# Substitutions in a minibinder against a Propioniciclava NAD(P)-binding protein

The binder covered a largely hydrophobic surface of its target, an NAD(P)-binding domain-containing protein from Propioniciclava. The target's first strand ran through the middle of this site, with a helix on either side and charged residues around the rim.

Target sequence: MFEALSPRGDMAGKVEGVFDQVLTLAREHGTRLGILGGASSLLVSPDGPRLIDADPVPDEVRPEADLGIHKLEVLKAAGDDLDWFYLSPPADFGAWVPSTETGEYRTSDDVLLRSPDGSSQISAADLALAVLDEIEQPRHHRRRFHVAH

Starting binder: RREERRRAAEYLARVFENAARASAFETTRYELGGRPWYVVPPFPRDDVSDEEWERDSREEFELIRRELDAQ

Folding the sequences together gives this model.
């Protein structure tokens, strides 16, 4: 089961309710759960800090960023009876990123990936491929991972 | 099988591009890696009341629950 929720500021409480239902279903049926998370809990370097602490988000998107961090905290506390993965998109991901499928992406665990120009991006098409690659060939169990171009 | 992956990839890419347009997205089911997968997109629909959204969300998860129970 894959959850791809992106709350707006005024919708964060509703999306949290959906996350709770998805989590309950996955536990009850012993199904693997995949979550599209956020970039805000990624480390800027191996020693930190978190992206949210080094580069705070505008107030309008803070509820979304906080929910992404909260989901990861809940999943990490879930114990061994749930198999899950949490995929963090790059920091500069959104509707403005071209949806060109290249078939290539880099993978990291907890450290934010940047291009030489300092950007952190992926196309929607390659993010979709990263999800499907993980579904068809599981490499992350009860872990967060991160992909970028 | 390759067709199922392609359809899922196209749908996910549309979800990721257009997360703000949840009214056009529904929970979908694909056969991936020899198992059924349910893609649960965001439901932030600005054209429905909070109560309608909560009801629609409950109905959607009840359908998923029935399918999981039948396996």
């Amino acid at each position: 089961m894959f959850e791809a929720l992106s709350p707006r500021g005024d919708m964060a409480g509703k999306v949290e309710g959906v996350f709770d239902q998805v989590l309950t279903l996955a536990r009850e049926h012993g199904t693997r759960l995949g979550i599209l998370g956020g970039a805000s809990s990624l480390l800027v370097s191996p020693d930190g800090p978190r992206l949210i602490d080094a580069d705070p988000v505008p107030d309008e998107v803070r509820p979304e960023a906080d929910l992404g961090i909260h989901k990861l905290e809940v999943l990490k506390a879930a114990g061994d009876d749930l198999d899950w993965f949490y995929l963090s998109p790059p920091a500069d991901f959104g509707a403005w990123v071209p949806s060109t499928e290249t078939g290539e992406y880099r993978t990291s665990d907890d450290v934010l990936l940047r291009s030489p120009d300092g950007s952190s991006q992926i196309s929607a098409a390659d993010l979709a491929l990263a999800v499907l690659d993980e579904i068809e060939q599981p490499r992350h169990h009860r872990r967060r991972f991160h992909v970028a171009h | 099988r390759r067709e199922e992956r392609r359809r899922a990839a196209e749908y996910l890419a549309r979800v990721f591009e257009n997360a703000a347009r949840a009214s056009a997205f529904e929970t979908t089911r694909y056969e991936l890696g020899g198992r059924p997968w349910y893609v649960v997109p965001p439901f932030p629909r600005d054209d429905v009341s909070d109560e309608e959204w909560e009801r629609d969300s409950r109905e959607e998860f009840e359908l998923i629950r029935r399918e999981l129970d039948a396996q």

The 71-residue minibinder paired its second strand with that target strand and laid a helix on each side. All structures and binding outcomes here were computed, with nothing measured in the lab. Each design was made from the baseline, the best design up to that point, and compared with it. Substitutions were carried forward only where stated.

## Design 1: F16V

Phe16, on the binder's first helix, sat against target Phe2, Leu36, Phe93, Ala124, Leu127, Ala128 and Val131. Replacing it with valine was expected to reduce affinity. Valine lost Phe2, Ala128 and Val131, and the backbone hydrogen bond from binder Val40 to target Ala4 also disappeared. The smaller side chain probably underfilled the pocket.

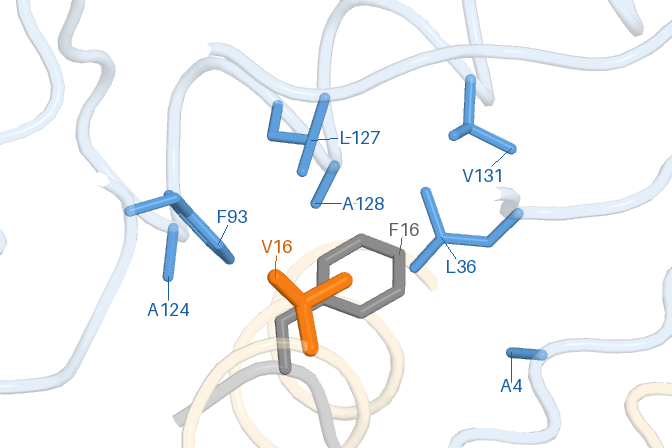
F16V, with the old side chain in gray, the new one in orange and target residues, including Leu36, Phe93 and Val131, in blue. Only one of the repeated predictions is pictured each time, with dashes for its possible hydrogen bonds; the text follows the consensus of the predictions, so the two can differ.

## Design 2: V39F and R45K

Binder Val39, on the second strand, grazed target Phe2, while the loop residue Arg45 grazed target Met11. Predicted binding was essentially unchanged. The new phenylalanine reached target Phe2 and Ile135, and the lysine found no steady partner, so added hydrophobic contact brought no net gain.

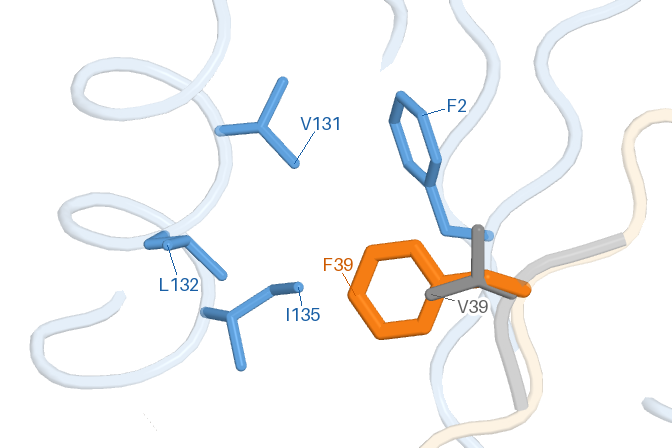
V39F with target Phe2, Val131, Leu132 and Ile135.

## Design 3: A8L and R65M

Ala8 in the binder's first helix touched target Leu132. Arg65 in its second helix lay on target Leu25 and formed a salt bridge with Glu28. This pair made a much poorer predicted binder. Leucine still met Leu132, while methionine gave up the salt bridge and spread over target Met1, Leu25, Ala26, His29 and Thr31. Crowding at position 8 or the lost charge pair could have been responsible.

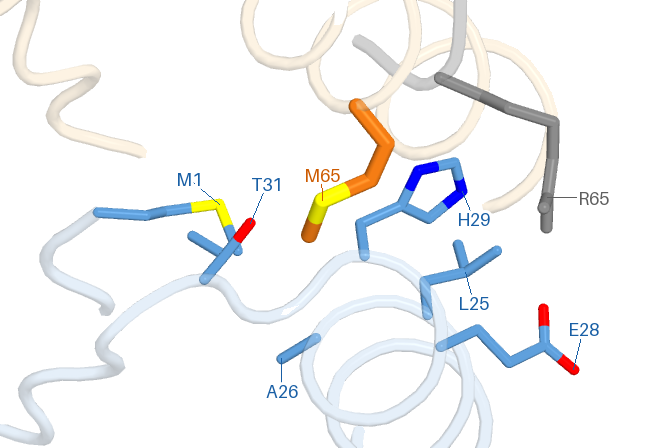
R65M with target Leu25, Glu28, His29 and nearby residues.

## Design 4: L12N and F61H

Binder Leu12 rested on target Phe2, Ala128, Val131 and Leu132, and binder Phe61 covered target Val18, Gln21, Val22 and Leu25. By the model, the variant was far less likely to bind, and it could not be placed reliably on the target. Each substitution put a polar group into a hydrophobic patch, where shedding water is costly, so either might explain the drop.

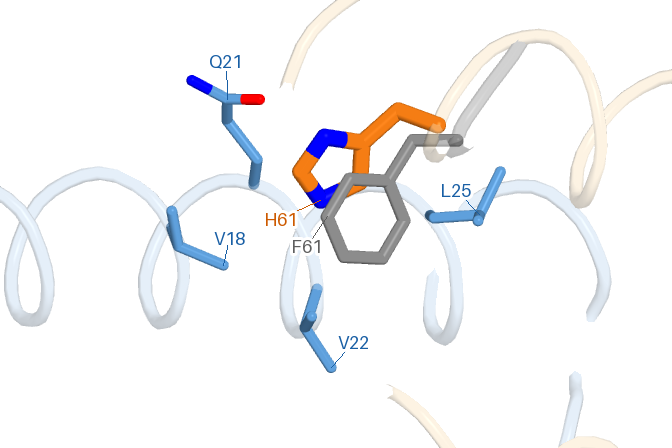
F61H with target Val18, Gln21, Val22 and Leu25.

## Design 5: V40I and R45G

Binder Val40 made backbone hydrogen bonds with target Phe2 and Ala4 and touched Val22, whereas binder Arg45 only brushed target Met11. The design was predicted to bind about as well as the baseline. Isoleucine lost the Val22 contact but kept the backbone bonds, plausibly because it is also β-branched and suits a strand. The arginine side chain seemed dispensable.

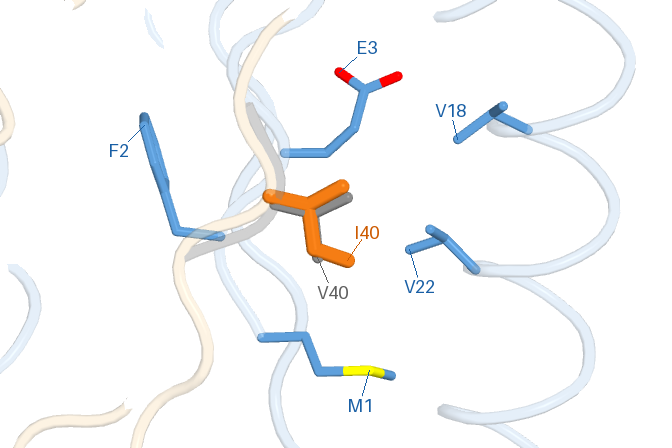
V40I with target Phe2, Val18 and Val22.

## Design 6: W37I and P44G

Trp37, on the binder's second strand, spanned target Met1, Phe2, Arg32, Phe85 and Ile135. Pro44, in the following loop, touched target Met11. Predicted binding was reduced. Isoleucine retained only Ile135, glycine hardly reached Met11, and binder Leu32 came away from target Leu132 and Ile135. Losing the broad indole ring was a likely cause, though a looser loop may have contributed.

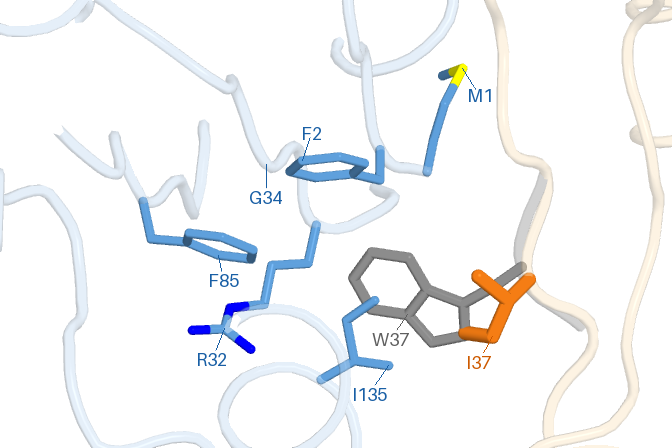
W37I with target Met1, Phe2, Arg32, Phe85 and Ile135.

## Design 7: V40A

This design changed only binder Val40, which paired with the target's first strand and touched target Val22. Alanine was expected to reduce affinity sharply, and no trustworthy bound arrangement emerged. Although the hydrogen bonds here came from the backbone, the side chain evidently mattered. Alanine buries less surface and favors strands less than valine or isoleucine, which may have undermined the pairing.

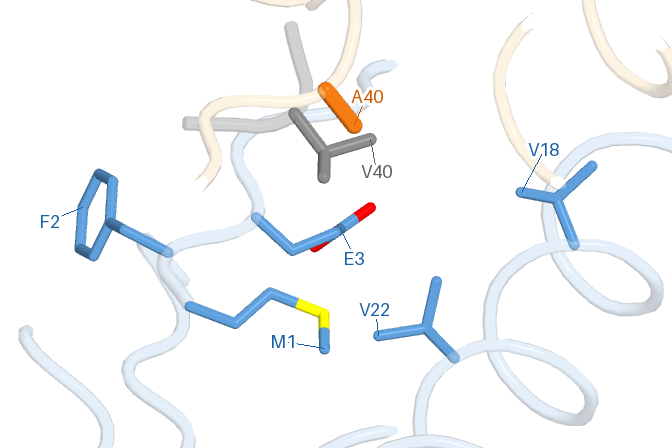
V40A with target Phe2, Val18 and Val22.

## Design 8: F16L and Y38I

Binder Phe16 occupied the pocket around target Leu36 and Phe93, and binder Tyr38 shared a backbone hydrogen bond with target Phe2. The result was a poorer predicted binder. Isoleucine preserved that bond, but leucine reached only target Leu36, Leu127 and Ala128. As with F16V, an underfilled pocket was a reasonable explanation, although Y38I could not be ruled out.

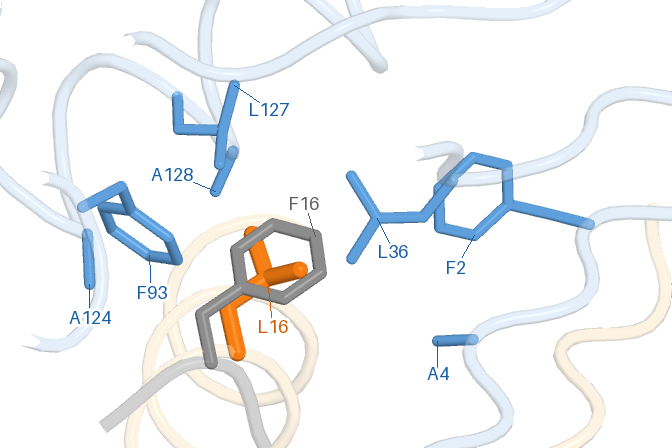
F16L with target Leu36, Phe93, Leu127 and Ala128.

## Design 9: D69E

Near the end of the binder's second helix, Asp69 formed a hydrogen bond with target His29. Lengthening it left predicted binding about the same. Glutamate lay against His29 without the bond, suggesting that this peripheral interaction was worth little.

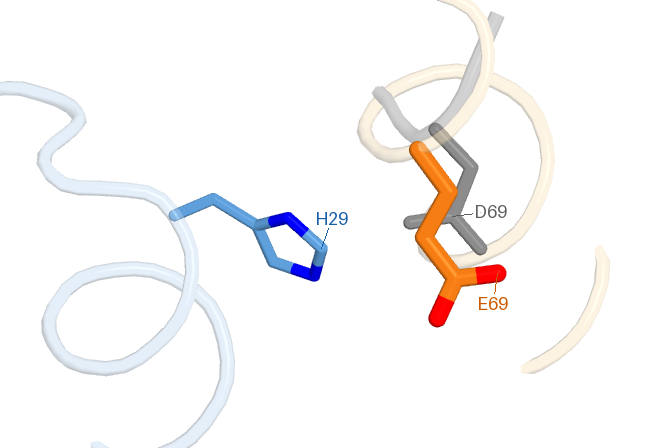
D69E with target His29.

## Design 10: L12V and R65E

Binder Leu12 bridged target Phe2 and the helix carrying Leu132, while binder Arg65 paired with target Glu28. The variant was predicted to bind worse. Valine touched only target Ala128, and the new glutamate put a negative charge beside Glu28. Both poorer packing and repulsion were plausible causes.

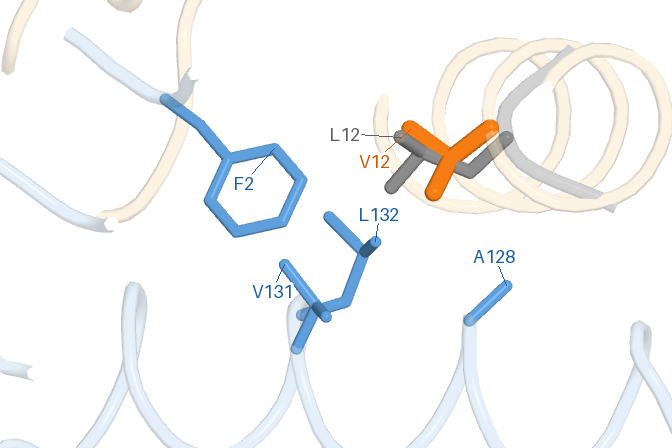
L12V with target Phe2, Ala128, Val131 and Leu132.

## Design 11: W37F

Here binder Trp37, which reached from target Met1 and Phe2 to Arg32, Phe85 and Ile135, was changed alone. By the model, the phenylalanine version was less likely to bind. Its ring kept Ile135 but otherwise shifted to target Glu3 and Leu132. Being aromatic was apparently not enough; together with W37I, this suggested that tryptophan's size and shape mattered.

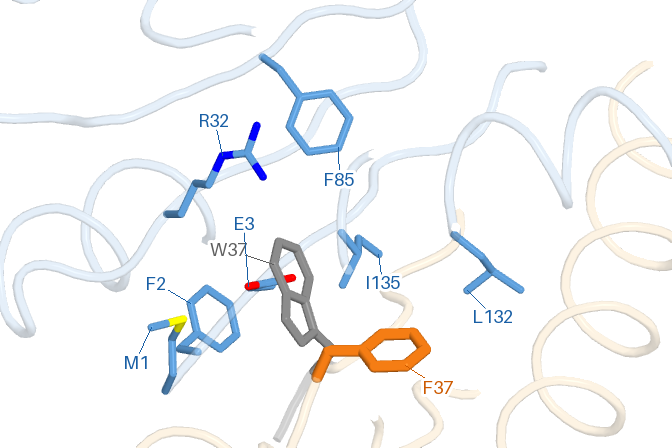
W37F with target Phe2, Glu3, Phe85, Leu132 and Ile135.

## Design 12: A20R

Ala20, in a binder loop, made a hydrogen bond to target Arg8 through its backbone. Arginine had no clear effect on expected affinity. It traded that bond for a salt bridge with target Glu64, perhaps an even exchange, since exposed charge pairs compete with water.

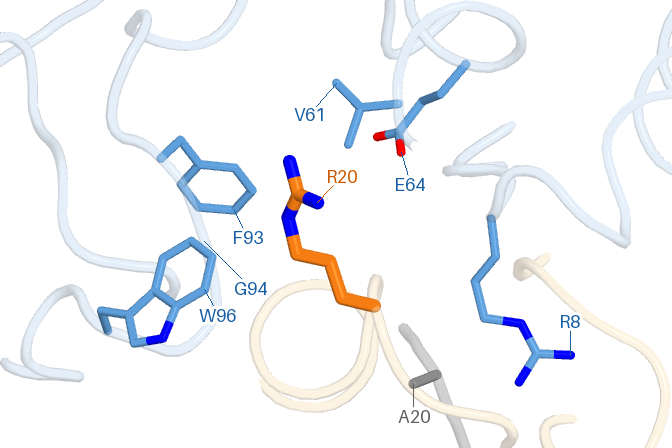
A20R with target Arg8, Glu64 and Trp96.

## Design 13: E17D and F43R

Glu17, on the binder's first helix, hydrogen-bonded to target Ser99 and touched Ala124. Binder Phe43 skimmed target Met11 from a loop. Predicted binding held roughly steady. The shorter aspartate lost the hydrogen bond and arginine likewise only skimmed Met11, so neither original side chain appeared essential.

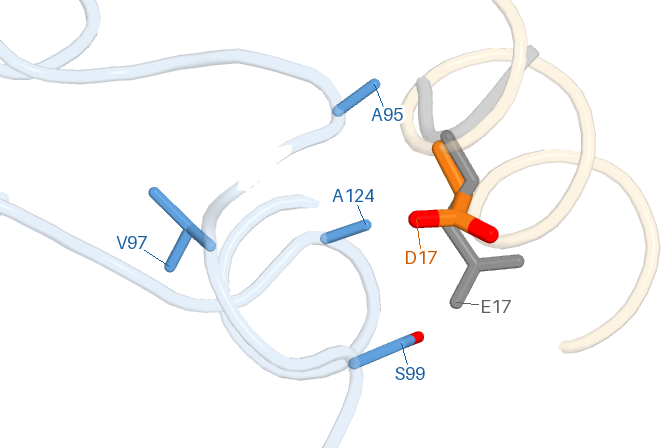
E17D with target Ala95, Ser99 and Ala124.

## Design 14: A8T and A13L

Both alanines belonged to the binder's first helix, with Ala8 against target Leu132 and Ala13 just reaching target Ala124, Ala125 and Ala128. This design was predicted to bind far worse, and the model could not settle on a complex. Larger side chains may have held the helices apart, and threonine is also a poor helix former. Either substitution could have done the damage.

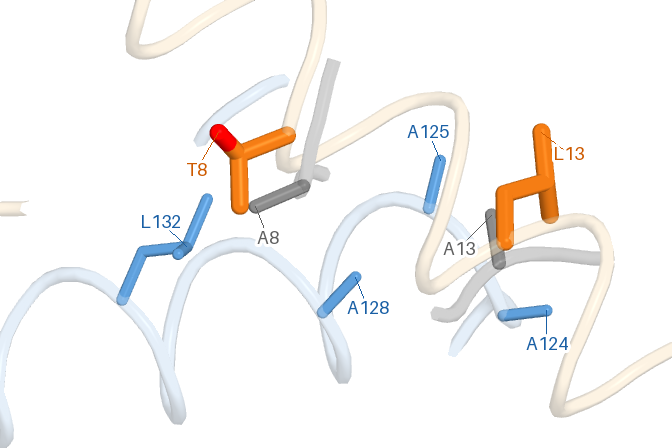
A13L and A8T with target Ala124, Ala125, Ala128 and Leu132.

## Design 15: P41A and D69E

Pro41, on the binder's second strand, lightly touched target Ala4 and Leu5, and binder Asp69 hydrogen-bonded to target His29. Predicted binding improved, and this design became the baseline.

Neither new side chain made much contact. Elsewhere, binder Phe25 gained target Leu5 and Val18, and binder Arg21 met target Arg8, while binder Leu12 and Phe16 lost target Leu132 and Phe2, respectively. Because D69E alone had been neutral, P41A was the likelier cause, alone or in combination. Removing proline's backbone constraint may have let the strand and its neighbors settle differently.

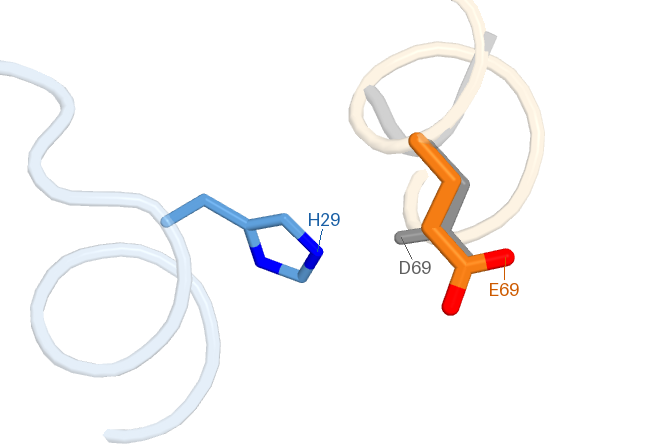
D69E with target His29.

## Design 16: E17I and Y38I

Binder Glu17 still touched target Ala124 and hydrogen-bonded to Ser99. Binder Tyr38 lay on target Met1 and paired with the Phe2 backbone. Together, the substitutions were expected to enhance affinity, and both were carried forward.

Each isoleucine kept its predecessor's partners, though the Ser99 hydrogen bond was gone, and binder Leu12 regained target Leu132. A nonpolar residue may have suited Ala124, or β-branching at position 38 may have steadied the strand. Neither was tested alone, but the result made F16L the stronger suspect in design 8.

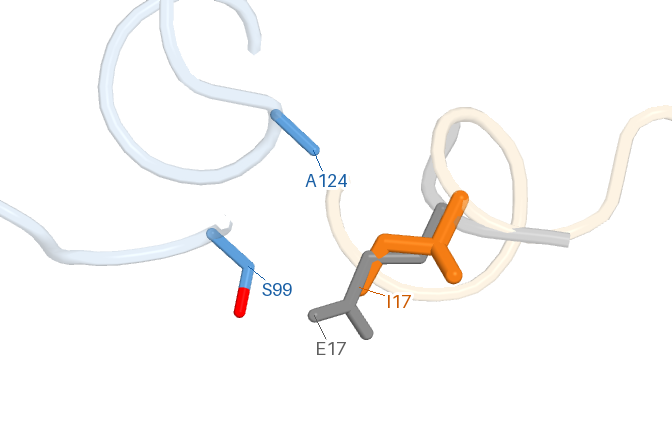
E17I with target Ser99 and Ala124.

## Design 17: S49E and W53Y

The binder's loop residue Ser49 brushed target Lys14, and Trp53 in its second helix lay on target Lys14 and Val18. The variant was neither a better nor a poorer predicted binder. Tyrosine kept only Lys14, glutamate found no lasting partner, and binder Asp50 lost its salt bridge to Lys14. New backbone hydrogen bonds from binder Ala22 and Ser23 to target Met11 and Lys14 may have compensated.

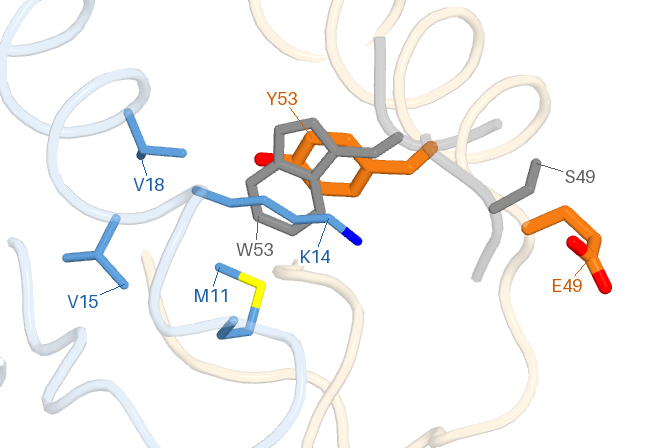
W53Y and S49E with target Met11, Lys14, Val15 and Val18.

## Design 18: L32V and F61L

Leu32, on the binder's first strand, touched target Leu132 and Ile135, while binder Phe61 covered target Val18, Gln21, Val22 and Leu25. Shrinking both reduced predicted binding. Valine kept its partners and added target Glu136, but leucine held only Gln21. The uncovered hydrophobic patch made F61L the likelier cause, though it was not isolated.

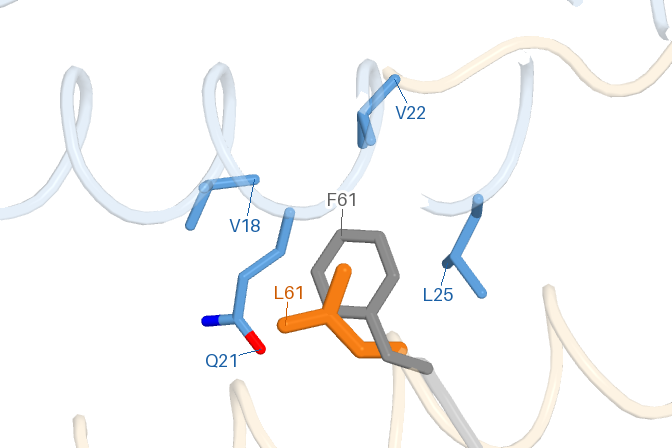
F61L with target Val18, Gln21, Val22 and Leu25.

## Design 19: R1S

Arg1, at the binder's N-terminus, had no persistent contact with the target. With serine there, the design was more likely to bind, by the model, and it became the baseline. Serine made no steady contact either, so the interface did not explain the gain. It might have capped the first helix or eased repulsion among the binder's nearby arginines.

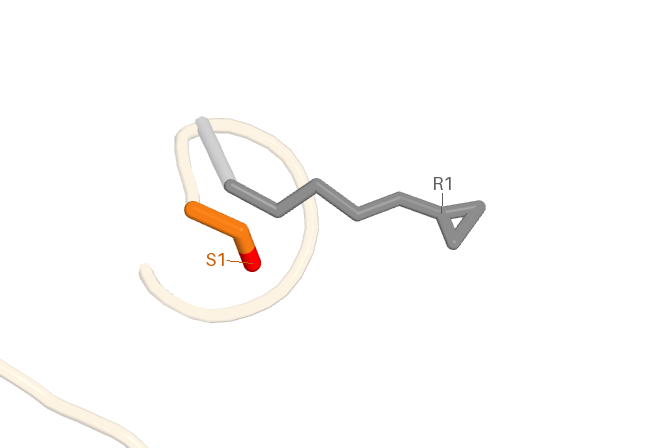
R1S, with no target residue close enough to be drawn.

## The final design

Design 19 was the best overall, carrying R1S, E17I, Y38I, P41A and D69E. It was predicted to bind far better than the starting binder, with a confidently modelled interface.

Final binder: SREERRRAAEYLARVFINAARASAFETTRYELGGRPWIVVAPFPRDDVSDEEWERDSREEFELIRRELEAQ

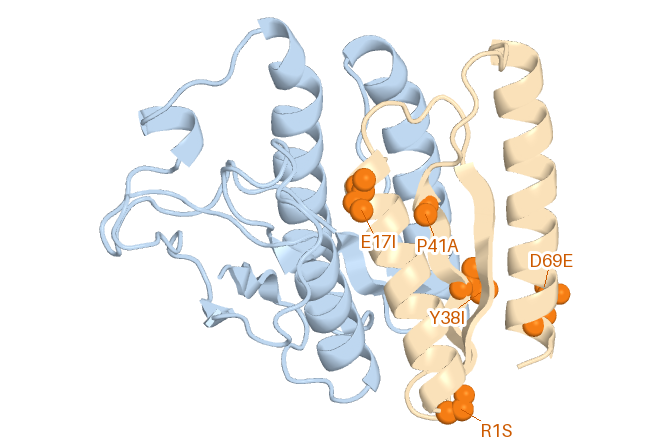
The final complex, with the target in pale blue, the binder in pale orange and side chains that differ from the start as orange spheres.

## What this target wants

The predictions favored a paired strand flanked by well-fitted hydrophobic side chains. The clearest evidence, from single substitutions, supported binder Phe16 in the pocket by target Leu36 and Phe93, Trp37 across target Phe2 and Ile135, and Val40 on the paired strand, where isoleucine also appeared acceptable. Smaller replacements at these positions lowered predicted binding.

Paired substitutions suggested keeping binder Leu12 and Phe61 large and nonpolar, Ala8 and Ala13 small, and Arg65 positive opposite target Glu28. The improved designs combined alanine in place of proline at binder position 41, isoleucines at 17 and 38, and serine at the N-terminus, while positions 20, 43, 45, 49 and 69 seemed tolerant.

Overall, the predictions argued against shrinking the hydrophobic anchors, making them polar, or crowding the first helix. Extra contacts at the rim did not by themselves make a better predicted binder.